# Designing an antibody Fv against a MoaD family protein

The target is a MoaD family protein from Propionimicrobium.

Target sequence: MELSVSYFAAAADFAGTRSEVISIPASCSVATLRNLLEEGKPEQFGKLIRVCALMLNGQQLHDGDEVSGGSLDVLPPFAGG

Starting Fv, numbered sequentially along each chain: VH: QVQLVQSGAEVKKPGSSVKVSCKASGGTLDKNTLSWVRQAPGQGLEWMGWILPSEDLTNYAQKFQGRVIITADESSNTAYMELNSLKSEDTAVYYCAKAKEPNGDLEEAWLDEGFGIWGQGTMVTVSS VL: DIVLTQTPLSLPVSLGDQASISCRSSQSLLHRHGGNLLHWYLQKPGQSPKLLIYKASNRFSGVPDRFSGSGSGTDFTLKISRVEAEDLGVYFCSQDLDTSKVTFGAGTKLELK

Folding the sequences together gives this model.
């Protein structure tokens, strides 16, 4: 499955890009998603992604949710997110 | 009710550094970002950067990148802003500021209430 | 950078007057998830700024209902229905749509005629 990822505010600065497309496994946890987003990015992004809000198709993901394809917005946990 | 109490006024010479402290009471710093904002005499407000203490992450305004260092000590519940290579145009009141409500709750990550809590300000005067 | 332009820069009033202050943004401040990320502060002489209105129209805790904010996108207004002596000072708008580039308007001084 594919996700179109948009990074907001500081998340974009730390990621080094405003958007990307990633492939996710058919059975993908929120923890797995955060690890996939971290791949190939600076260490400080790896710290930030642990606390970012993840909005999938307009709905916030919580621990225990299964991740599907679509549009993902990555919001830092503070202003401008 | 969180309060931010800053260190006292400082007089500095050009080329030196200053380190201003911002101690929180009535709550902890590690739940959301803390920003530093300055105001030169008779002028407006200028954001310098933030720290997210729980992750030891900082983000600096471009203008101050390379001159400002923002840190936090969670054990003392205190944040610090250090500004190096001081010039006369760095003369200002320096504030620490944060949102009243914690950020970082997943369902409230996009709740932006601005800076609801401000320190009292620290006057830093840079003169030869 | 997002520029916030406040008008007027000075607003002389009599107590009991209605006051209106404008803030225009060089870019839309509408966030897909957060609404309009435009905030209003009052700074009284010798004091730290204090938050009045967040996200264009929400009164902060303890702010009297004579203060109201409106607007969307690039144009925003702060209104005071009846000016009281405690309302005098400098009003700033601020945006934090991009947290690496937080900016403030130049301020509007509300002062007695």
């Amino acid at each position: 499955m594919e996700l179109s990822v948009s990074y907001f505010a500081a998340a974009a600065d730390f990621a080094g890009t405003r958007s990307e497309v990633i492939s996710i496994p058919a059975s993908c946890s929120v923890a797995t998603l955060r690890n996939l987003l971290e791949e190939g990015k600076p260490e400080q992004f790896g710290k930030l992604i642990r606390v970012c809000a993840l909005m999938l198709n307009g709905q916030q993901l919580h621990d225990g949710d299964e991740v599907s394809g679509g549009s993902l917005d990555v919001l830092p946990p503070f202003a401008g997110g | 009710q969180v309060q931010l109490v800053q260190s006292g006024a400082e007089v500095k010479k050009p080329g030196s550094s200053v380190k201003v402290s911002c101690k929180a009471s009535g709550g902890t710093l590690d739940k959301n970002t803390l920003s530093w904002v300055r105001q030169a005499p008779g002028q407006g407000l200028e954001w310098m950067g933030w720290i997210l203490p729980s992750e030891d992450l900082t983000n600096y305004a471009q203008k101050f990148q390379g001159r400002v260092i923002i840190t936090a000590d969670e054990s003392s519940n205190t944040a610090y802003m250090e500004l190096n290579s001081l010039k006369s145009e760095d003369t200002a009141v320096y504030y620490c500021a944060k949102a009243k409500e914690p950020n970082g709750d997943l369902e409230e990550a996009w709740l932006d209430e601005g800076f609801g809590i401000w320190g009292q300000g620290t006057m830093v005067t840079v003169s030869s | 950078d997002i520029v916030l332009t406040q008008t007027p820069l000075s607003l002389p009033v009599s107590l009991g007057d209605q006051a209106s202050i404008s803030c225009r943004s060089s870019q839309s401040l509408l966030h897909r998830h957060g609404g309009n990320l435009l905030h209003w502060y009052l700074q009284k002489p010798g004091q730290s700024p204090k938050l009045l209105i967040y996200k264009a129209s929400n009164r902060f805790s303890g702010v009297p209902d004579r203060f109201s904010g409106s607007g969307s996108g690039t144009d925003f207004t702060l209104k005071i229905s009846r000016v009281e002596a405690e309302d005098l000072g400098v009003y700033f708008c601020s945006q934090d749509l991009d947290t690496s580039k937080v900016t403030f308007g130049a301020g509007t001084k509300l002062e007695l005629k």

The structures and outcomes described here are computed, so they are plausible predictions that no measurement has confirmed.

## Trial 1

What does VH Glu55Tyr + Gly104Ala do to the starting design? The variant is predicted to bind far worse. VH Glu55 originally rests against target Val51, while VH Gly104 has no lasting contact. The variant cannot be placed reliably on the target, so contacts cannot tell us which mutation is responsible.

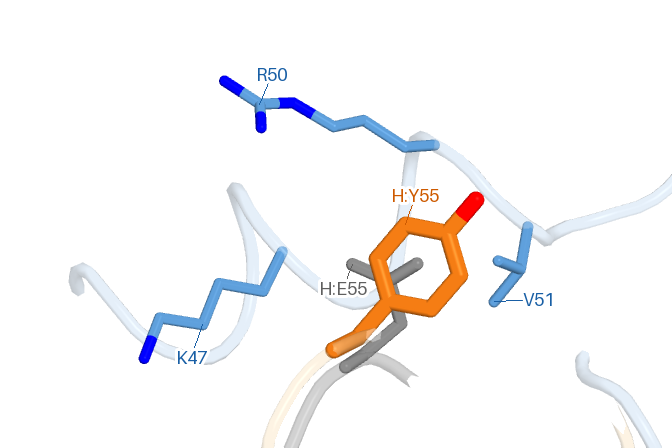
VH Glu55Tyr, with the old side chain gray, the new one orange, and target Lys47, Arg50 and Val51 blue. The close-ups each come from a single predicted structure, whose polar contacts are dashed; the text goes by what most predictions agree on, which may be fewer bonds.

## Trial 2

How does VH Leu57Glu + VL Asp98Val fare? It comes out far behind in the prediction, with no dependable binding geometry. VL Asp98Val removes a negative charge near target Asp13, but VH Leu57Glu adds one where leucine nestles against target Phe14, Gln44, Lys47 and Leu48. Burying a carboxylate there may outweigh any relief from repulsion.

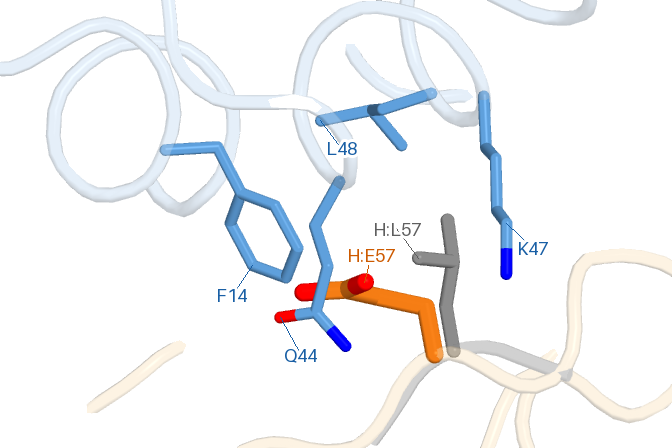
VH Leu57Glu, overlaid on the earlier pose, with target Phe14, Gln44, Lys47 and Leu48.

## Trial 3

What about VH Gly104Lys alone? It is predicted to bind about as well as the start, which remains the running best. Neither residue at this CDR-H3 position holds a contact with the target, which may explain the indifference.

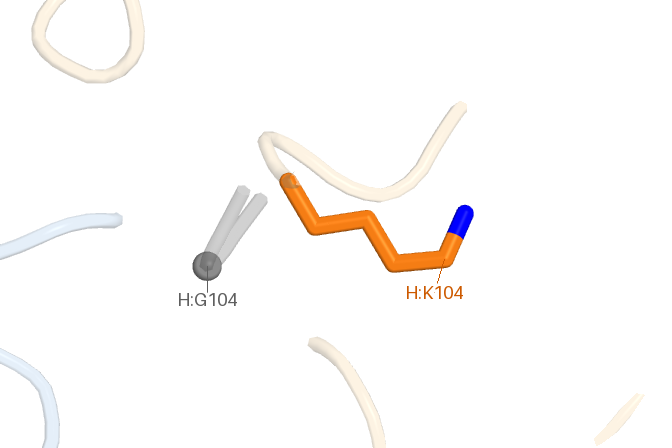
VH Gly104Lys, with the old binder overlaid on the new pose and no target residue near enough to draw.

## Trial 4

Does VL Arg32Gln matter? The calculation shows no real preference. In CDR-L1, a salt bridge to target Asp73 gives way to glancing contact with Phe8 and Asp73. New packing elsewhere may compensate: VH Ala99 meets target Gly80, and VL His31 meets target Phe78.

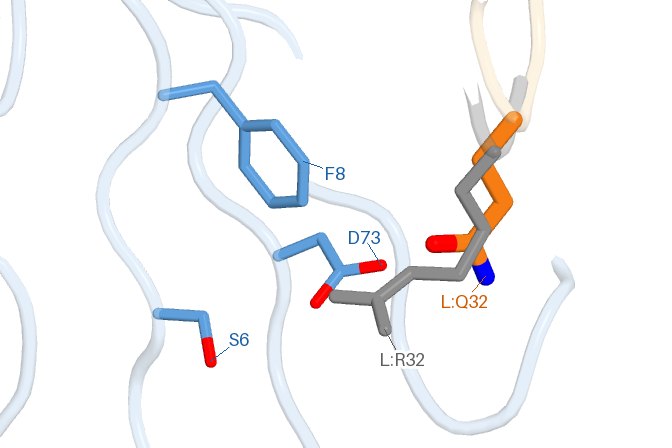
VL Arg32Gln with target Ser6, Phe8 and Asp73.

## Trial 5

What follows from VH Glu55Tyr + VL His31Asp? The pair is strongly disfavored by the calculation, and its placement is uncertain. The original residues lie against target Val51 and Leu75, respectively. Tyrosine may be too bulky beside the valine, or aspartate too polar beside the leucine, but neither mutation is tested alone.

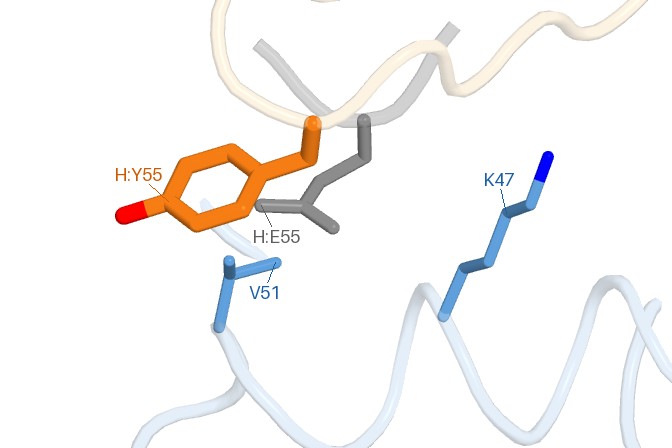
VH Glu55Tyr with target Lys47 and Val51.

## Trial 6

Where does VH Leu57Glu + Gly104Tyr land? It is expected to be a much weaker binder, and no trustworthy pose emerges. VH position 104 has already tolerated lysine, so suspicion falls again on replacing the leucine beside target Phe14 and Leu48 with a charge.

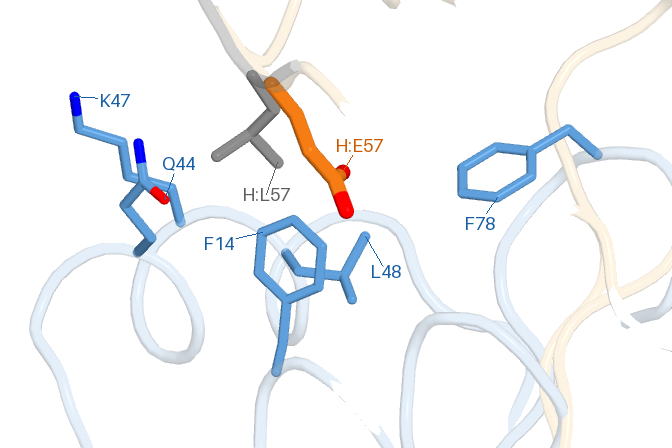
VH Leu57Glu, overlaid on the earlier pose, with target Phe14, Gln44, Lys47, Leu48 and Phe78.

## Trial 7

What does VL Leu37Phe change? The prediction stays about level. The larger ring reaches from CDR-L1 to target Phe78, whereas leucine has no consistent partner. An added contact does not necessarily make a better design.

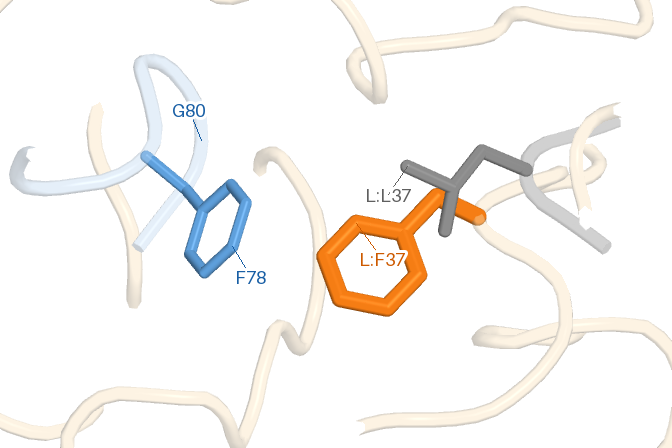
VL Leu37Phe with target Phe78 and Gly80.

## Trial 8

How does VH Thr33Pro + Leu106Met compare? It roughly ties with the running best by the score. VH Pro33 presses against target Pro77 and Phe78, where threonine only grazes Phe78, and VH Trp110 gains target Ala53. However, VH residue 106 loses its backbone hydrogen bond to target Gln60, so gains and losses may cancel.

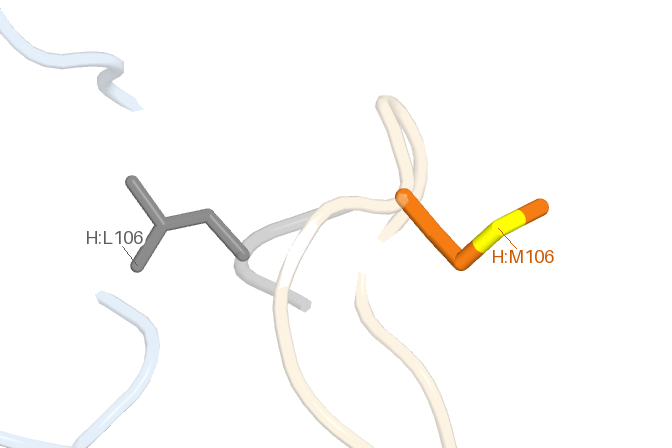
VH Leu106Met, with the old binder overlaid on the new pose and no target residue within drawing range.

## Trial 9

What happens with VL Asp96Val + Thr99Trp? This CDR-L3 pair is predicted to bind worse. Valine gives up faint contacts with target Ala79 and Gly80. Tryptophan keeps threonine's packing against target Phe78 and adds Ala10, while VH Glu55 gains a salt bridge to target Arg50. These contacts do not readily explain the decline.

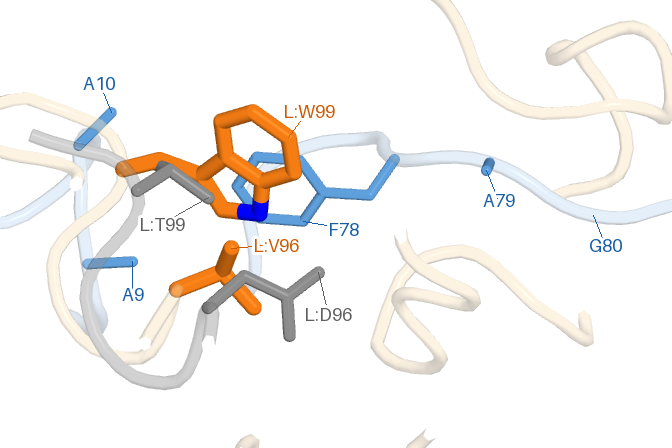
VL Asp96Val + Thr99Trp with target Ala9, Ala10, Phe78, Ala79 and Gly80.

## Trial 10

And VL Thr99Asp alone? It is predicted to bind better and becomes the running best. Aspartate preserves the contact with target Phe78 and adds a hydrogen bond to the backbone of Ala10, where a helix begins. Exposed backbone NH groups at helix starts suit a carboxylate, a likely reason for the gain.

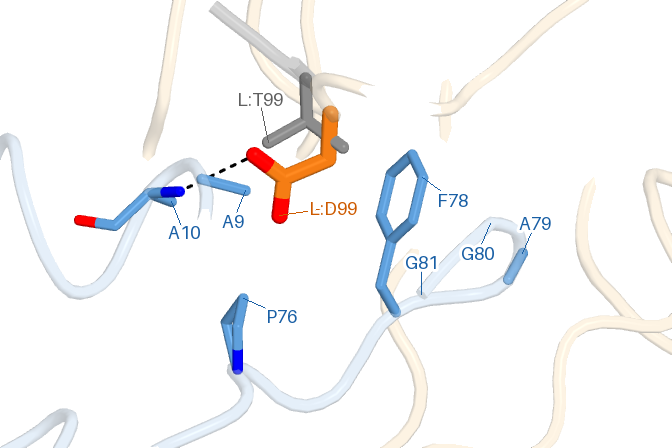
VL Thr99Asp with target residues including Ala9, Ala10 and Phe78.

## Trial 11

What does VL Asp96Thr + Asp99His do to this design? The result is far inferior by the score. VL His99 loses the bond to target Ala10 and the packing against Phe78, merely brushing Ala9, Asp13 and Arg18. VL residue 96 trades packing against target Gly80 for a faint touch on Ala79. Either loss could contribute.

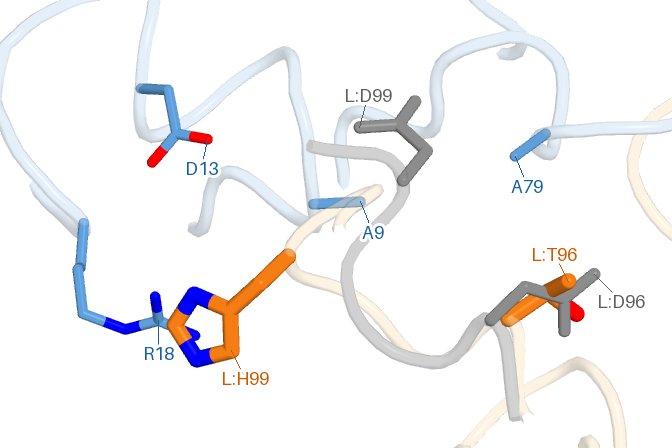
VL Asp96Thr + Asp99His, with the old binder overlaid on the new pose, beside target Ala9, Asp13, Arg18 and Ala79.

## Trial 12

How about VH Leu57Arg + Leu106Phe? It is predicted to bind far worse and finds no convincing position on the target. VH Leu106 has no stable contact in the running best, whereas VH Leu57 still sits against target Phe14 and Leu48. That patch seems to reject either charge, although every test includes a second mutation.

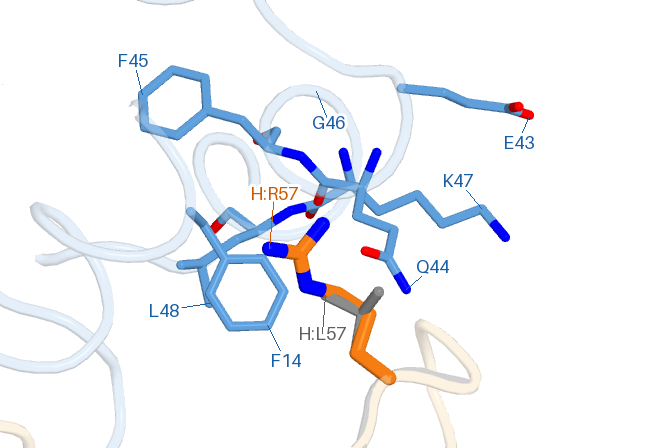
VH Leu57Arg, overlaid on the earlier pose, with target residues including Phe14, Gln44, Lys47 and Leu48.

## Trial 13

What comes of VH Glu55Ser + Asp112Leu? It is expected to be a weaker binder. Serine hardly reaches target Lys47 and Val51, which glutamate leans against. VH residue 112 moves from skimming target Ala79 and Gly80 to packing against Phe78, and VH Phe115 gains target Gly80. The shortened side chain may cost more than these contacts return.

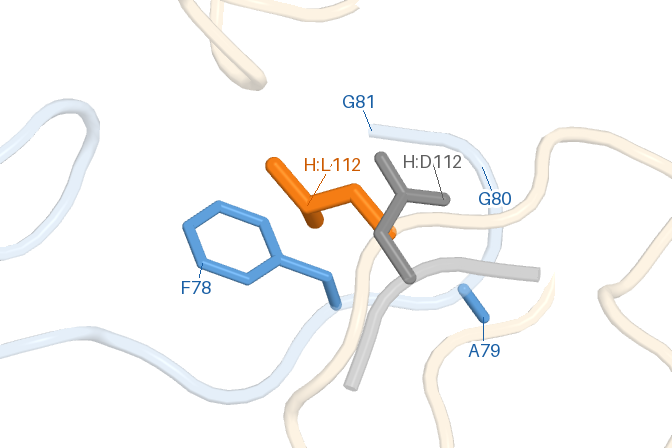
VH Asp112Leu with target Phe78, Ala79, Gly80 and Gly81.

## Trial 14

Does VH Thr33Ser shift the balance? Predicted binding is essentially unchanged. Serine keeps the hydrogen bond to the backbone of target Ala79 but, lacking the methyl group, loses packing against Phe78. New contacts from VH Ala99 and Phe115 to target Gly81 and Gly80, respectively, may offset this.

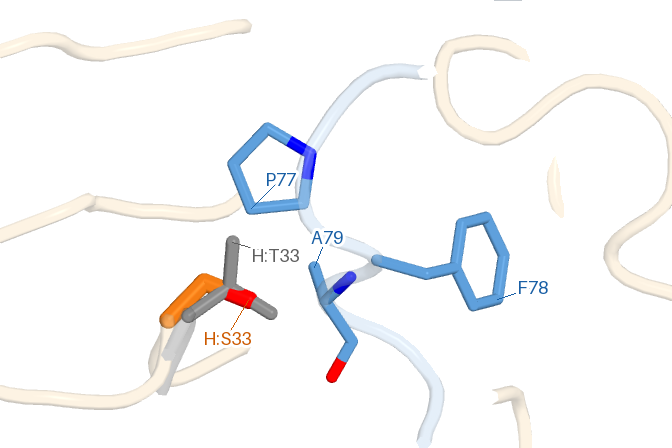
VH Thr33Ser with target Pro77, Phe78 and Ala79.

## Trial 15

What is the effect of VH Leu106Tyr? It comes out about even in the prediction. Neither side chain engages the target consistently, though VH Phe115 picks up target Gly80. Tolerance of a ring here points toward VH Leu57Arg as the problem in trial 12.

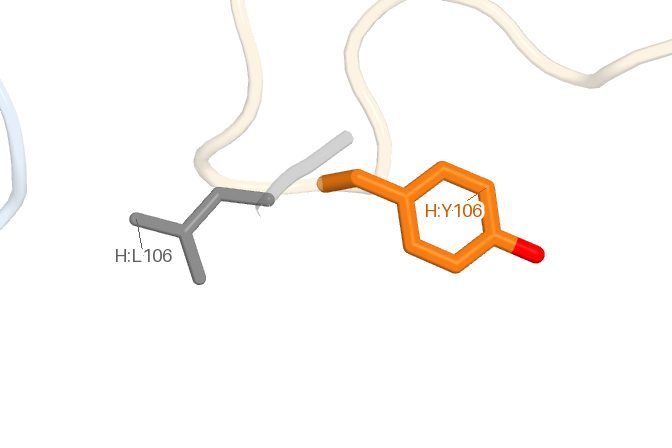
VH Leu106Tyr, with the old binder overlaid on the new pose and no target residue close enough to show.

## Trial 16

Where does VL Arg32Lys + Lys101Arg stand? It is favored by the calculation, and both mutations join the running best. VL Lys32 retains the packing against target Phe8 and the salt bridge to Asp73. VL Arg101 forms a salt bridge to target Asp13 that lysine does not, perhaps because its broad guanidinium group pairs well with a carboxylate.

VH Trp50, Leu52 and Phe115 also gain target Ala79, Val51 and Gly80, respectively. The new bridge is a plausible cause, but its contribution is not isolated.

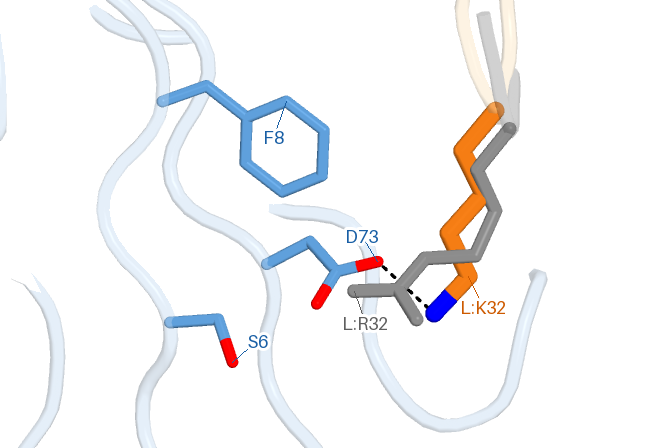
VL Arg32Lys with target Ser6, Phe8 and Asp73.

## Trial 17

How does VH Glu55Leu + VL His33Tyr fare? It is expected to be a stronger binder, and both mutations are carried forward. Leucine gives up a salt bridge to target Arg50 but offers Val51 a nonpolar partner. Tyrosine, like histidine, lies against target Met55, Asp73 and Leu75 and hydrogen-bonds to Asp73.

Elsewhere, VH Thr33 exchanges bonds to the backbone of target Phe78 and Ala79 for packing against Phe78. VH Trp50 leaves target Ala79 and, with VH Asn59, gains target Phe14. A better hydrophobic fit may explain the result, though neither mutation can claim it alone.

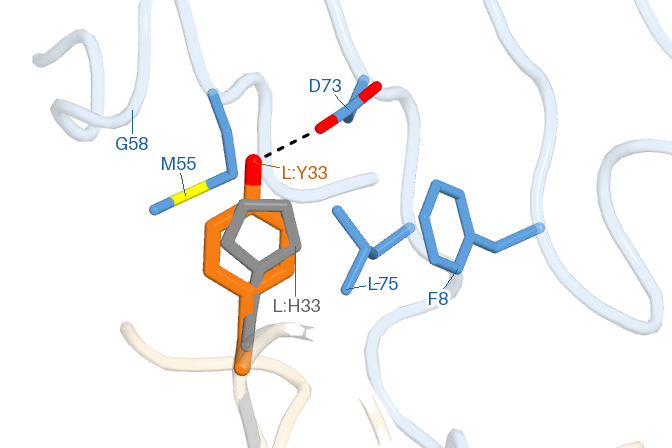
VL His33Tyr with target Phe8, Met55, Gly58, Asp73 and Leu75.

## Trial 18

What about VH Glu108Arg + VL Tyr33Leu? It falls far behind in the prediction. Leucine still meets target Met55 and Leu75 but loses Asp73, hydrogen bond included. Arginine drops glutamate's marginal contact with target Gln60. The binder also shifts, and VL His31 leaves target Phe8. The missing hydrogen bond may matter, as may the charge reversal.

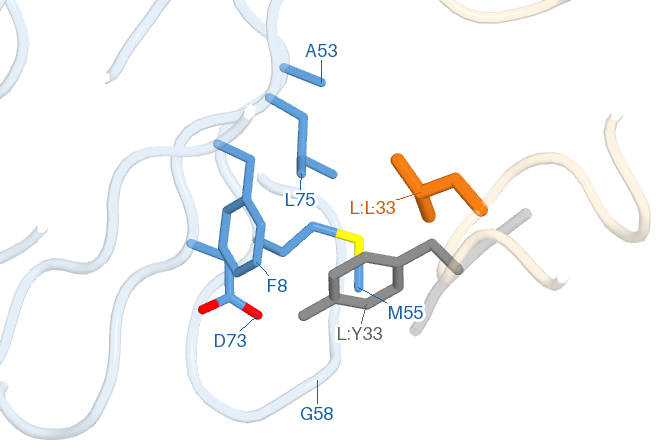
VL Tyr33Leu with target residues including Phe8, Met55, Asp73 and Leu75.

## What the target wants

The best design comes from trial 17 and is predicted to bind far better than the start. It carries VH Glu55Leu and VL Arg32Lys + His33Tyr + Thr99Asp + Lys101Arg.

Final sequence: VH: QVQLVQSGAEVKKPGSSVKVSCKASGGTLDKNTLSWVRQAPGQGLEWMGWILPSLDLTNYAQKFQGRVIITADESSNTAYMELNSLKSEDTAVYYCAKAKEPNGDLEEAWLDEGFGIWGQGTMVTVSS VL: DIVLTQTPLSLPVSLGDQASISCRSSQSLLHKYGGNLLHWYLQKPGQSPKLLIYKASNRFSGVPDRFSGSGSGTDFTLKISRVEAEDLGVYFCSQDLDDSRVTFGAGTKLELK

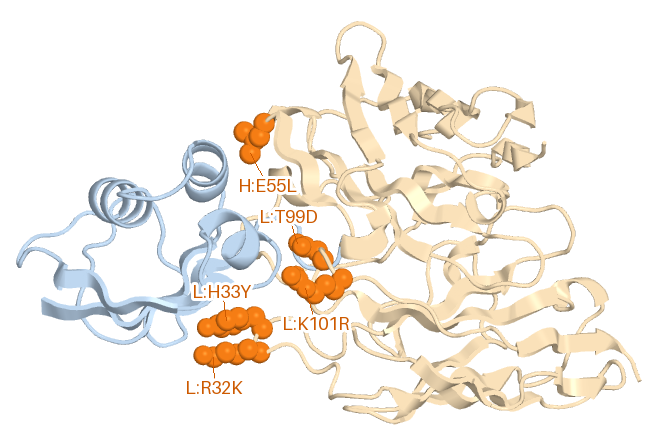
The final complex, with the target pale blue, the binder pale orange and side chains that differ from the start as orange spheres.

In VH, the predictions favor nonpolar side chains against the target's helices: Leu57 on target Phe14, Gln44, Lys47 and Leu48, and Leu55 on target Val51. VH Thr33, Trp50 and Leu52 gather around target Phe78, while VH Glu107 hydrogen-bonds to target Gln60 and His62.

In VL, they favor well-placed polar groups. Asp99, bonded to the backbone of target Ala10, is the only gain traced to a single mutation. VL Arg101 supplies a positive charge for target Asp13, and VL Lys32 one for target Asp73, although glutamine is tolerated at VL position 32. VL position 33 appears to need a ring that both covers target Met55 and Leu75 and donates a hydrogen bond to Asp73.

On the evidence of paired mutations, the predictions discourage charge at VH 57, tyrosine or serine at VH 55, aspartate at VL 31, leucine at VL 33, and rings at VL 99 combined with the loss of VL Asp96. Single mutations at VH 104 and 106, whose side chains do not engage the target, offer no clear predicted benefit.